# Side-chain contacts between a minibinder and phosphoserine phosphatase 1

The binder covered a largely helical surface of phosphoserine phosphatase 1 from Actinomycetota, where exposed hydrophobic side chains lay between acidic residues and a pair of arginines. All structures were modeled, so every effect on binding should be read as a prediction, not a measurement.

Target sequence: MNAVTRLTLVTHAITDAVQAARFPADEPLNALGRRAADRAAGLPCATHPDLIRLAPELRATETAAALRLPGEIDPALADLHHGRWAGTSMDTVPAEDLTAWLTDPEFRGHGGESLTDLLDRVRAWLDRTVEEPGRIVAVTHPAIARACVLIALDSPARSFWRLDIPPLSVTTLHHRGTGWTVRGTAREL

Starting minibinder, 63 residues: DDDDDDDERREILRSVIRRYLDLIAEAKERGDEEAAKAVFEALEAFMEEMGVSPKEYFLIIIY

Co-folded model of the target and the binder:
Amino acid sequence: MNAVTRLTLVTHAITDAVQAARFPADEPLNALGRRAADRAAGLPCATHPDLIRLAPELRATETAAALRLPGEIDPALADLHHGRWAGTSMDTVPAEDLTAWLTDPEFRGHGGESLTDLLDRVRAWLDRTVEEPGRIVAVTHPAIARACVLIALDSPARSFWRLDIPPLSVTTLHHRGTGWTVRGTAREL
Amino acid sequence: DDDDDDDERREILRSVIRRYLDLIAEAKERGDEEAAKAVFEALEAFMEEMGVSPKEYFLIIIY
């Protein structure tokens, strides 16, 4: 066969929100994140991409710029939508609500996306991505990488919380006919 | 405090807290909301006894 789609997911570099355990609110990379991305710019994260897609958030587009990965914005690569939790410190959310978020994939108590909503959006994106042959780089968020891995493995949504995907890391998936295979997860740059 | 001792504490707490979360999720999946609530109350009691702050709870599980 047959056309192969090779998908490389690159997660954004560190922001103040990541360092402070805050839900993100479209903040830029911080100094630590900027330096890490600049150091990684000389390292190949994908061999000659045919397509580069970027999540719309500033942290993703700034990471892509630092890594010299010019690409088009794809709204489907946006981070999990945290609703009214966005920008707040995680310790300000009541433990009952946070536990519900961690244990119920359909939780929407924050007014944003459930994990199930995210998985549906990412599944549709993966289905479209299969139609684009070649090497694709997506600069996006750990939540998107987690979702892609779960979908490739046909895993329960709750397994989302068992994937550790750090900032500025590479996760690789291939599609060789009827399904996605996970080639590697969370390789730090 | 020694950073190595703090890391060991976090790994132990992560293991225990993840077990509580698994039990809560399993109860919810079978529709046993009373069991889910009872396990959550046990998790809260555990975190209070061990001095786990809200910030530490999230750092253990999310990061």

Binder helix 1 ran past target Leu102 and Thr103 and faced Arg158 and Arg162. Helix 2 met target Ala95, Glu96 and Thr99, while helix 3 covered a patch that included target Met90, Leu98, Trp101 and Trp161. Each trial modified the template, meaning the best design at that point. Throughout, edited residues belong to the binder, and the partners they contact belong to the target.

## Helices 2 and 3 and the hydrophobic patch

Trial 1 combined F40M, K55Y and I62L. Binder Phe40 had rested on target Ala95, Glu96 and Thr99, Lys55 on Asp91, and Ile62 on Trp161. The edits were predicted to diminish binding. Tyr55 added a contact with target Ala21 and Leu62 with Met90, but Met40 only grazed the surface, and binder Leu59 lost its packing. Losing the broad aromatic contact may have outweighed the gains.

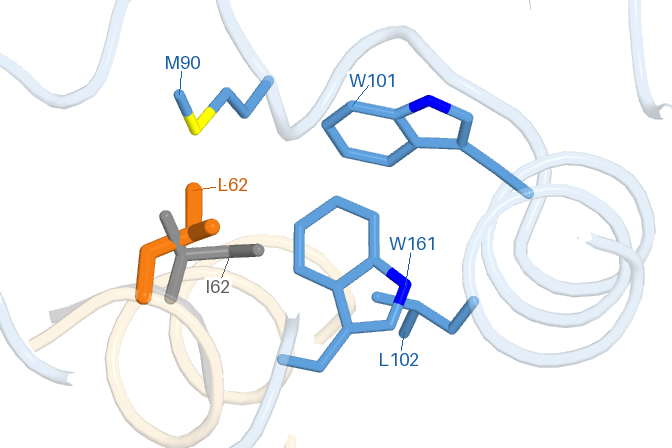
I62L, with the old side chain in gray, the new in orange, and target Met90, Trp101, Leu102 and Trp161 in blue. Each close-up shows one of several predicted models, with close polar atoms joined by dashes; the text counts only contacts that most of the models share.

In trial 2, P54K, Y57T and I61W replaced residues that had, respectively, touched target Asp91, hydrogen-bonded to Thr99 and lain against Leu102. The combination was predicted to be strongly deleterious, and no reliable binding pose emerged. Threonine may have been too short to reach Thr99, or tryptophan too bulky for its site.

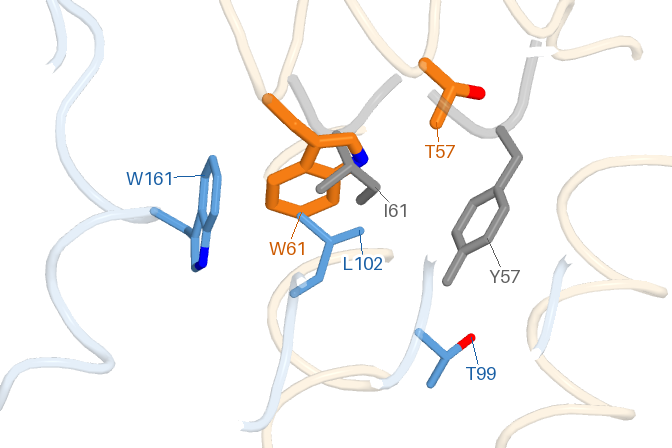
I61W and Y57T beside target Thr99, Leu102 and Trp161.

Trial 3 introduced I24H, Y57N and I62S, where the binder had contacted target Thr103, Thr99 and Trp161. These edits were predicted to diminish binding greatly. The variant could not be placed with confidence, plausibly because all three substitutions removed nonpolar surface suited to burial.

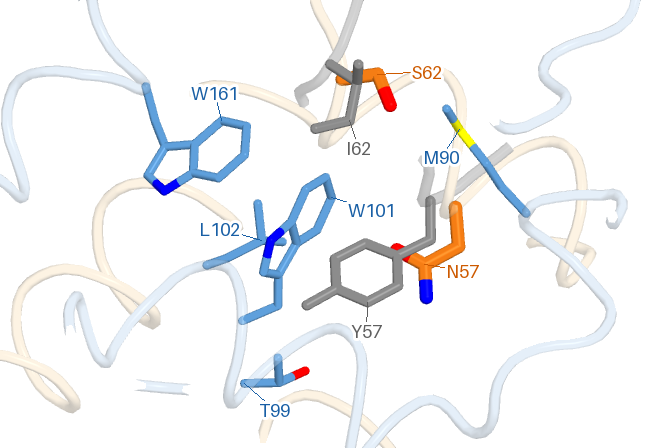
I62S and Y57N, laid onto the template's pose, near target Met90, Thr99, Leu102 and Trp161.

Trial 4 made R19D, A36R and E44M at positions that had lacked consistent contact with the target. The set was predicted to boost binding greatly and became the template. Binder Met44 now lay against target Ala95, although Leu59 loosened from Ala21, and neither Asp19 nor Arg36 held a steady contact. Replacing a carboxylate with a nonpolar chain near acidic target Glu96 may have helped, but no edit was tested alone.

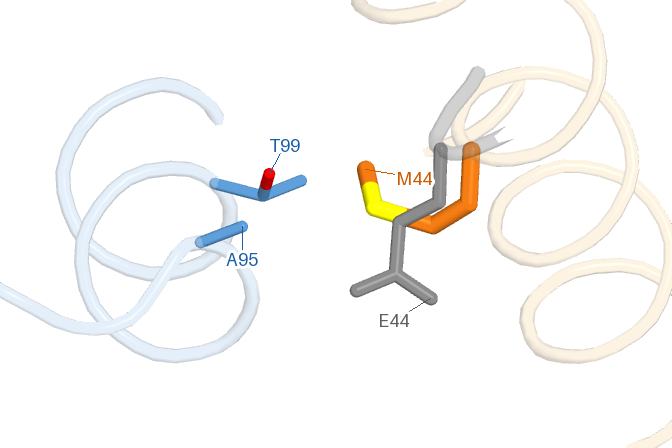
E44M beside target Ala95 and Thr99.

## Helix 1 and the arginine pair

Trial 5 comprised R18H, L21R and Y57M. In the new template, binder Arg18 hydrogen-bonded to the backbone of target Trp161 and lay against Arg162 despite their like charges. Leu21 covered Leu102 and Thr103, while Tyr57 touched Leu98 and Leu102 and bonded to Thr99. The edits were predicted to be highly deleterious. No dependable pose was found, so lost hydrogen bonds and a charge at a nonpolar site remained only possible causes.

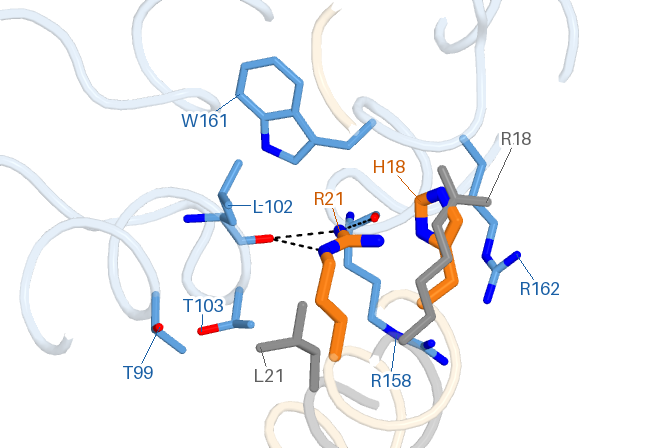
L21R and R18H near target Leu102, Thr103, Trp161 and Arg162.

Trial 6 paired L21G, at the contact with target Leu102 and Thr103, with E26S, at a residue that only brushed Arg158. The pair was predicted to diminish binding sharply and left the binder's placement uncertain. Glycine offers no side chain for packing and tends to destabilize helices, making it the likelier cause.

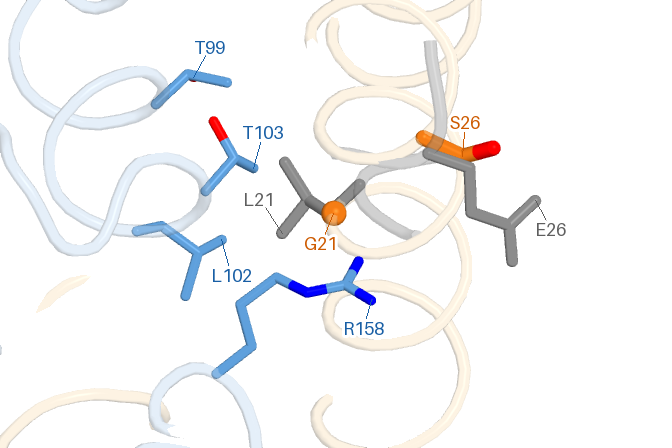
L21G and E26S near target Leu102, Thr103 and Arg158.

Trial 7 joined two charge reversals, D22K and E26R, with I61V. Binder Asp22 had formed salt bridges with target Arg158 and Arg162, Glu26 had skimmed Arg158, and Ile61 had touched Leu102. The changes were predicted to be strongly deleterious. Val61 kept its contact, but Lys22 had no stable partner, Arg26 sat near Arg158, and binder Ala25 no longer packed on that arginine. Repulsion had probably replaced attraction.

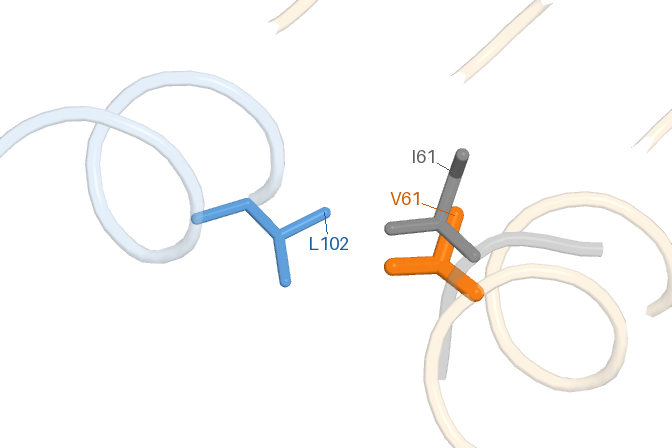
I61V beside target Leu102.

In trial 8, R18G, D22R and K55I altered the residues that bonded to the target Trp161 backbone, bridged the arginine pair and touched Asp91. They were predicted to diminish binding greatly. Ile55 stayed on Asp91 and binder Leu59 regained target Ala21, but Gly18 and Arg22 disengaged and Ala25 lost Arg158. The result again suggested that a positive charge was poorly suited to position 22, though glycine may have contributed.

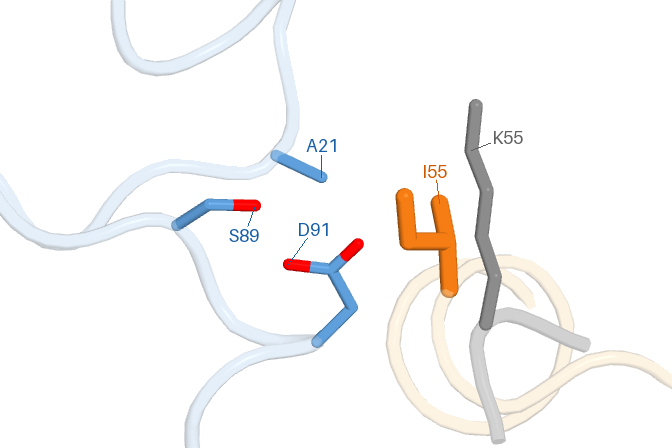
K55I beside target Ala21, Ser89 and Asp91.

## The end of helix 3 and the surroundings of target Trp161

Trial 9 tested L59M and I62V. Binder Leu59 had only just reached target Ala21, and Ile62 had leaned on Trp161. The pair was predicted to be beneficial and was carried forward. Met59 settled against Ala21, and Val62 retained Trp161 while its backbone hydrogen-bonded to target Arg146, although binder Ala25 lost Thr103. Methionine's reach and valine's smaller size may have let the helix end sit more closely.

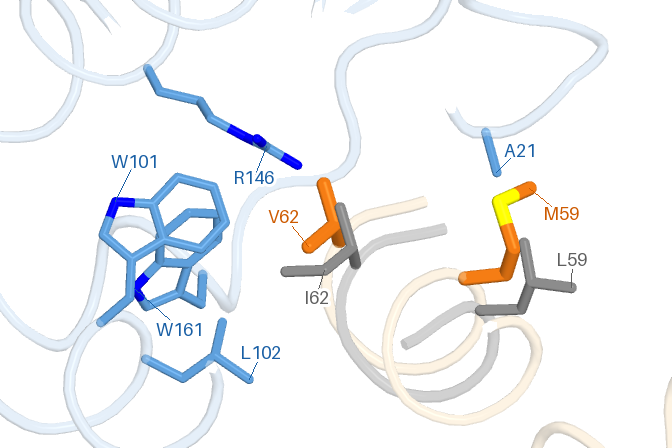
I62V and L59M near target Ala21, Arg146 and Trp161.

Trial 10 combined E29F with the reversion V62I. Binder Glu29 had formed a salt bridge with target Arg158, and Val62 had engaged Arg146 and Trp161. The edits were predicted to diminish binding. Phe29 found no lasting partner, and Ile62 touched Trp101 and Trp161 without the backbone bond. Binder Arg18 also stopped packing against Arg162. Either lost polar interaction could have accounted for the decline.

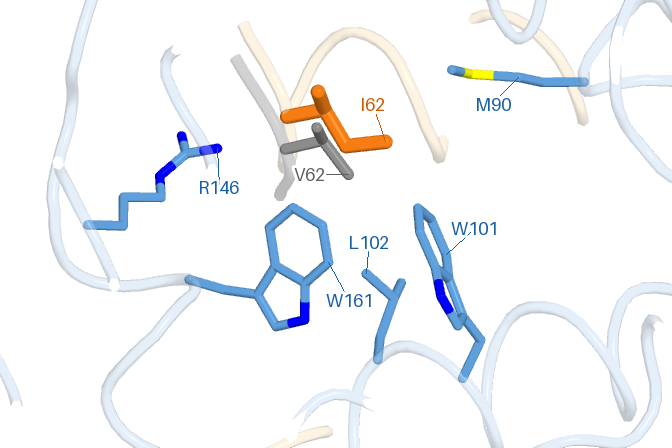
V62I near target Trp101, Arg146 and Trp161.

Trial 11 applied R18H and L21R, where binder Arg18 had engaged target Trp161 and Arg162, and Leu21 had covered Leu102 and Thr103. The pair was predicted to be highly deleterious. His18 kept both neighbors but no hydrogen bond, while Arg21 bonded to the Leu102 backbone and touched Thr103 and Trp161. Helix 3 gained tryptophan contacts, but binder Phe58 lost Leu98 and Ala25 lost Arg158. The new contacts may not have repaid the cost of partly burying a charge.

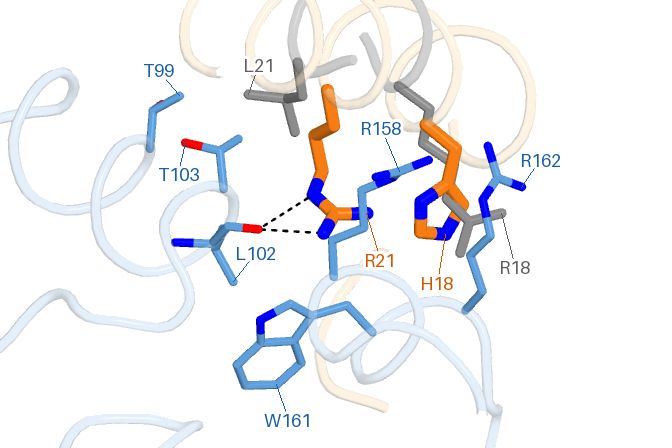
L21R and R18H beside target Leu102, Thr103, Trp161 and Arg162.

## The binder's aromatic contacts and their neighbors

Trial 12 added two hydroxyl groups through F40Y and F58Y. Binder Phe40 had covered target Ala95, Glu96 and Thr99, and Phe58 had nestled among Phe23, Met90, Leu98 and Trp101. The edits were predicted to be deleterious. Tyr40 traded its Ala95 contact for a hydrogen bond to the Glu96 backbone. Tyr58 kept the same neighbors, whose nonpolar surfaces may have accommodated a hydroxyl poorly.

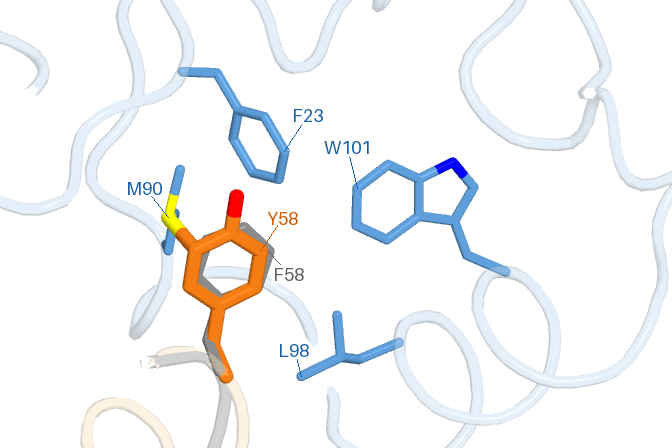
F58Y among target Phe23, Met90, Leu98 and Trp101.

In trial 13, A25I enlarged a residue lying against target Arg158, and L43S shortened one that grazed Thr99. Together they were predicted to diminish binding severely. Ile25 touched Thr103 and Arg158, Ser43 made no steady contact, and binder Asp22 lost its bridge to Arg158. New contacts from binder Arg18 to Asp164 and Phe58 to Ala21 did not compensate. Isoleucine may have displaced Arg158, or serine may have weakened the binder's own packing.

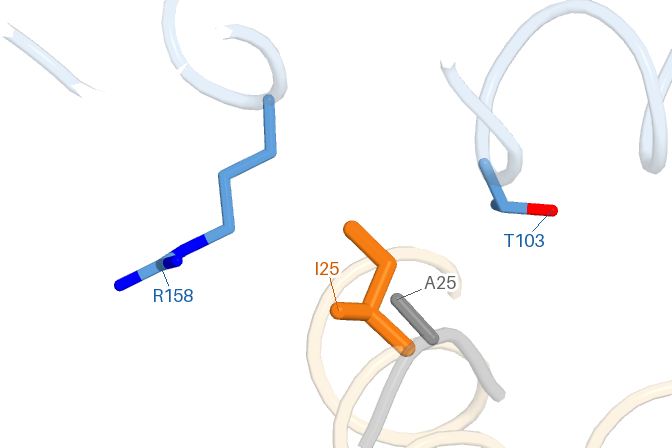
A25I beside target Thr103 and Arg158.

Trial 14 repeated F40Y and F58Y, at the rings facing target Ala95 and the Met90 pocket, and added E26S at a position then without a stable partner. This set was also predicted to diminish binding. Tyr40 behaved as before, and Tyr58 additionally reached target Ala21. Binder Arg18, Ile61 and Val62 gained contacts, while Ala25 lost Arg158. The resemblance to trial 12 pointed to one or both tyrosines.

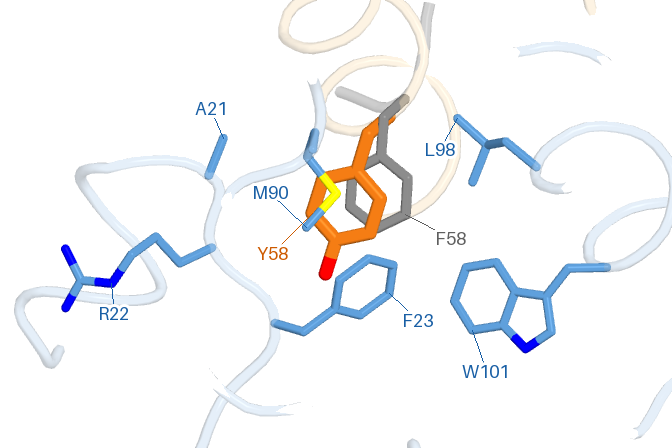
F58Y among target Ala21, Phe23, Met90, Leu98 and Trp101.

Trial 15 brought together L43Y, P54A and F58A, at residues that had skimmed target Thr99, touched Asp91 and filled the Met90 pocket. They were predicted to be strongly deleterious. Tyr43 and Ala54 preserved the old contacts, but Ala58 reached only target Ala21 and Met90. Among other shifts, binder Tyr57 lost its bond to Thr99 and Met59 left Ala21. An underfilled pocket was the most plausible explanation.

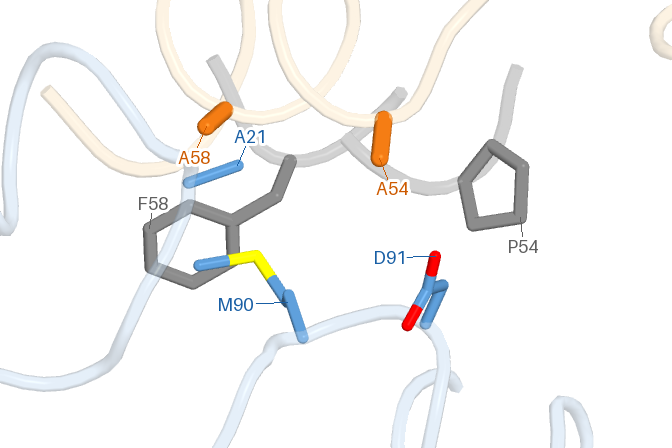
F58A and P54A near target Ala21, Met90 and Asp91, with the old binder laid onto the new pose.

## The first half of helix 1 and its flanking contacts

Trial 16 consisted of D4E, L21R and A25S. Binder Asp4 had no regular partner, Leu21 had lain on target Leu102 and Thr103, and Ala25 on Arg158. The edits were predicted to diminish binding greatly, and the complex could not be modeled confidently. As in earlier trials, removing the nonpolar side chain at position 21 was a likely contributor.

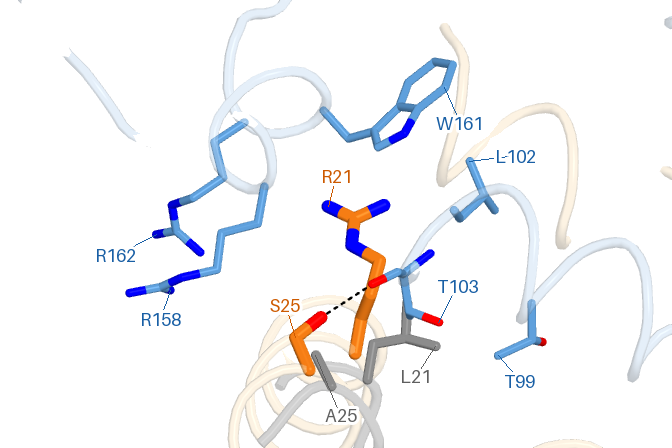
L21R and A25S near target Leu102, Thr103 and Arg158.

Trial 17 paired I12R, at a position without steady target contact, with R18N, at the residue engaging target Trp161 and Arg162. The pair was predicted to be highly deleterious. Asn18 still touched Arg162 but lacked the bond to the Trp161 backbone, and Arg12 found no partner. Asparagine was probably too short, although an effect of I12R on the binder's fold could not be excluded.

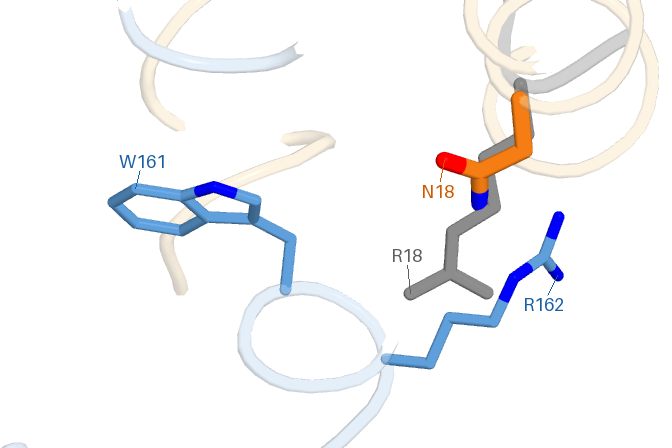
R18N beside target Trp161 and Arg162.

Trial 18 introduced R14K, R18D and M59W. Binder Arg14 had formed a salt bridge with target Asp164, Arg18 had engaged Trp161 and Arg162, and Met59 had touched Ala21. The edits were predicted to diminish binding sharply. Lys14 bonded to the Trp161 backbone, Asp18 formed a salt bridge with Arg162, and Trp59 stayed on Ala21. The Asp164 bridge and binder Phe58's contact with Leu98 disappeared, losses that may have outweighed the new charge pair.

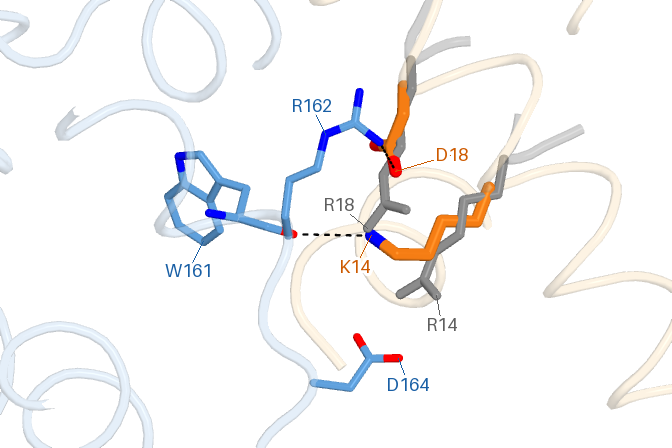
R18D and R14K beside target Trp161, Arg162 and Asp164.

## The whole interface

The best design came from trial 9. It carried R19D, A36R, E44M, L59M and I62V, which together were predicted to boost binding greatly over the start. Its interface was modeled with confidence and included salt bridges from binder Arg36 to target Glu96 and from Lys28 to Asp104.

Final sequence: DDDDDDDERREILRSVIRDYLDLIAEAKERGDEEARKAVFEALMAFMEEMGVSPKEYFMIIVY

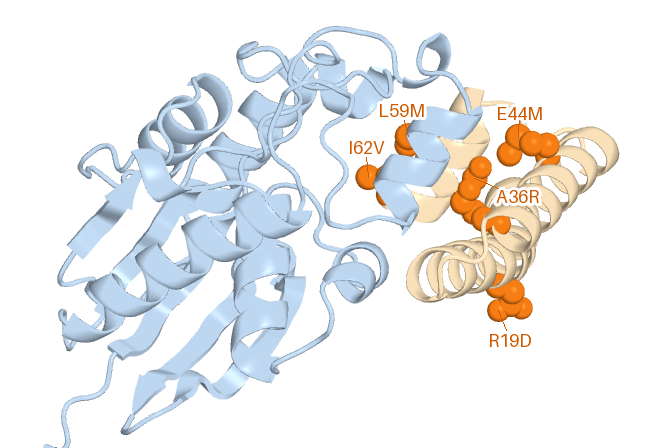
The final complex, with the target in pale blue, the binder in pale orange and side chains differing from the start as orange spheres.

Because edits always came in groups, preferences at single positions remained inferences. The predictions favored a nonpolar center, with binder Phe58 in the Met90 pocket, Leu21 and Ile61 on target Leu102, and Phe40 and Met44 on Ala95. They also favored flexible Met59 at target Ala21, compact Val62 by Trp161 and Arg146, and Tyr57 bonded to Thr99. Around this center, they favored acidic binder Asp22 and Glu29 facing the target arginines, a small Ala25 between them, and long Arg14 and Arg18 side chains reaching Asp164 and the Trp161 backbone.

Designs were predicted to fare worse when they placed positive charge at binder position 22, replaced Leu21 with arginine or glycine, shortened Arg18, emptied the Phe58 site or converted both interface phenylalanines to tyrosine. On this surface, the predictions favored adding contacts at the edges while preserving the central packing and existing salt bridges.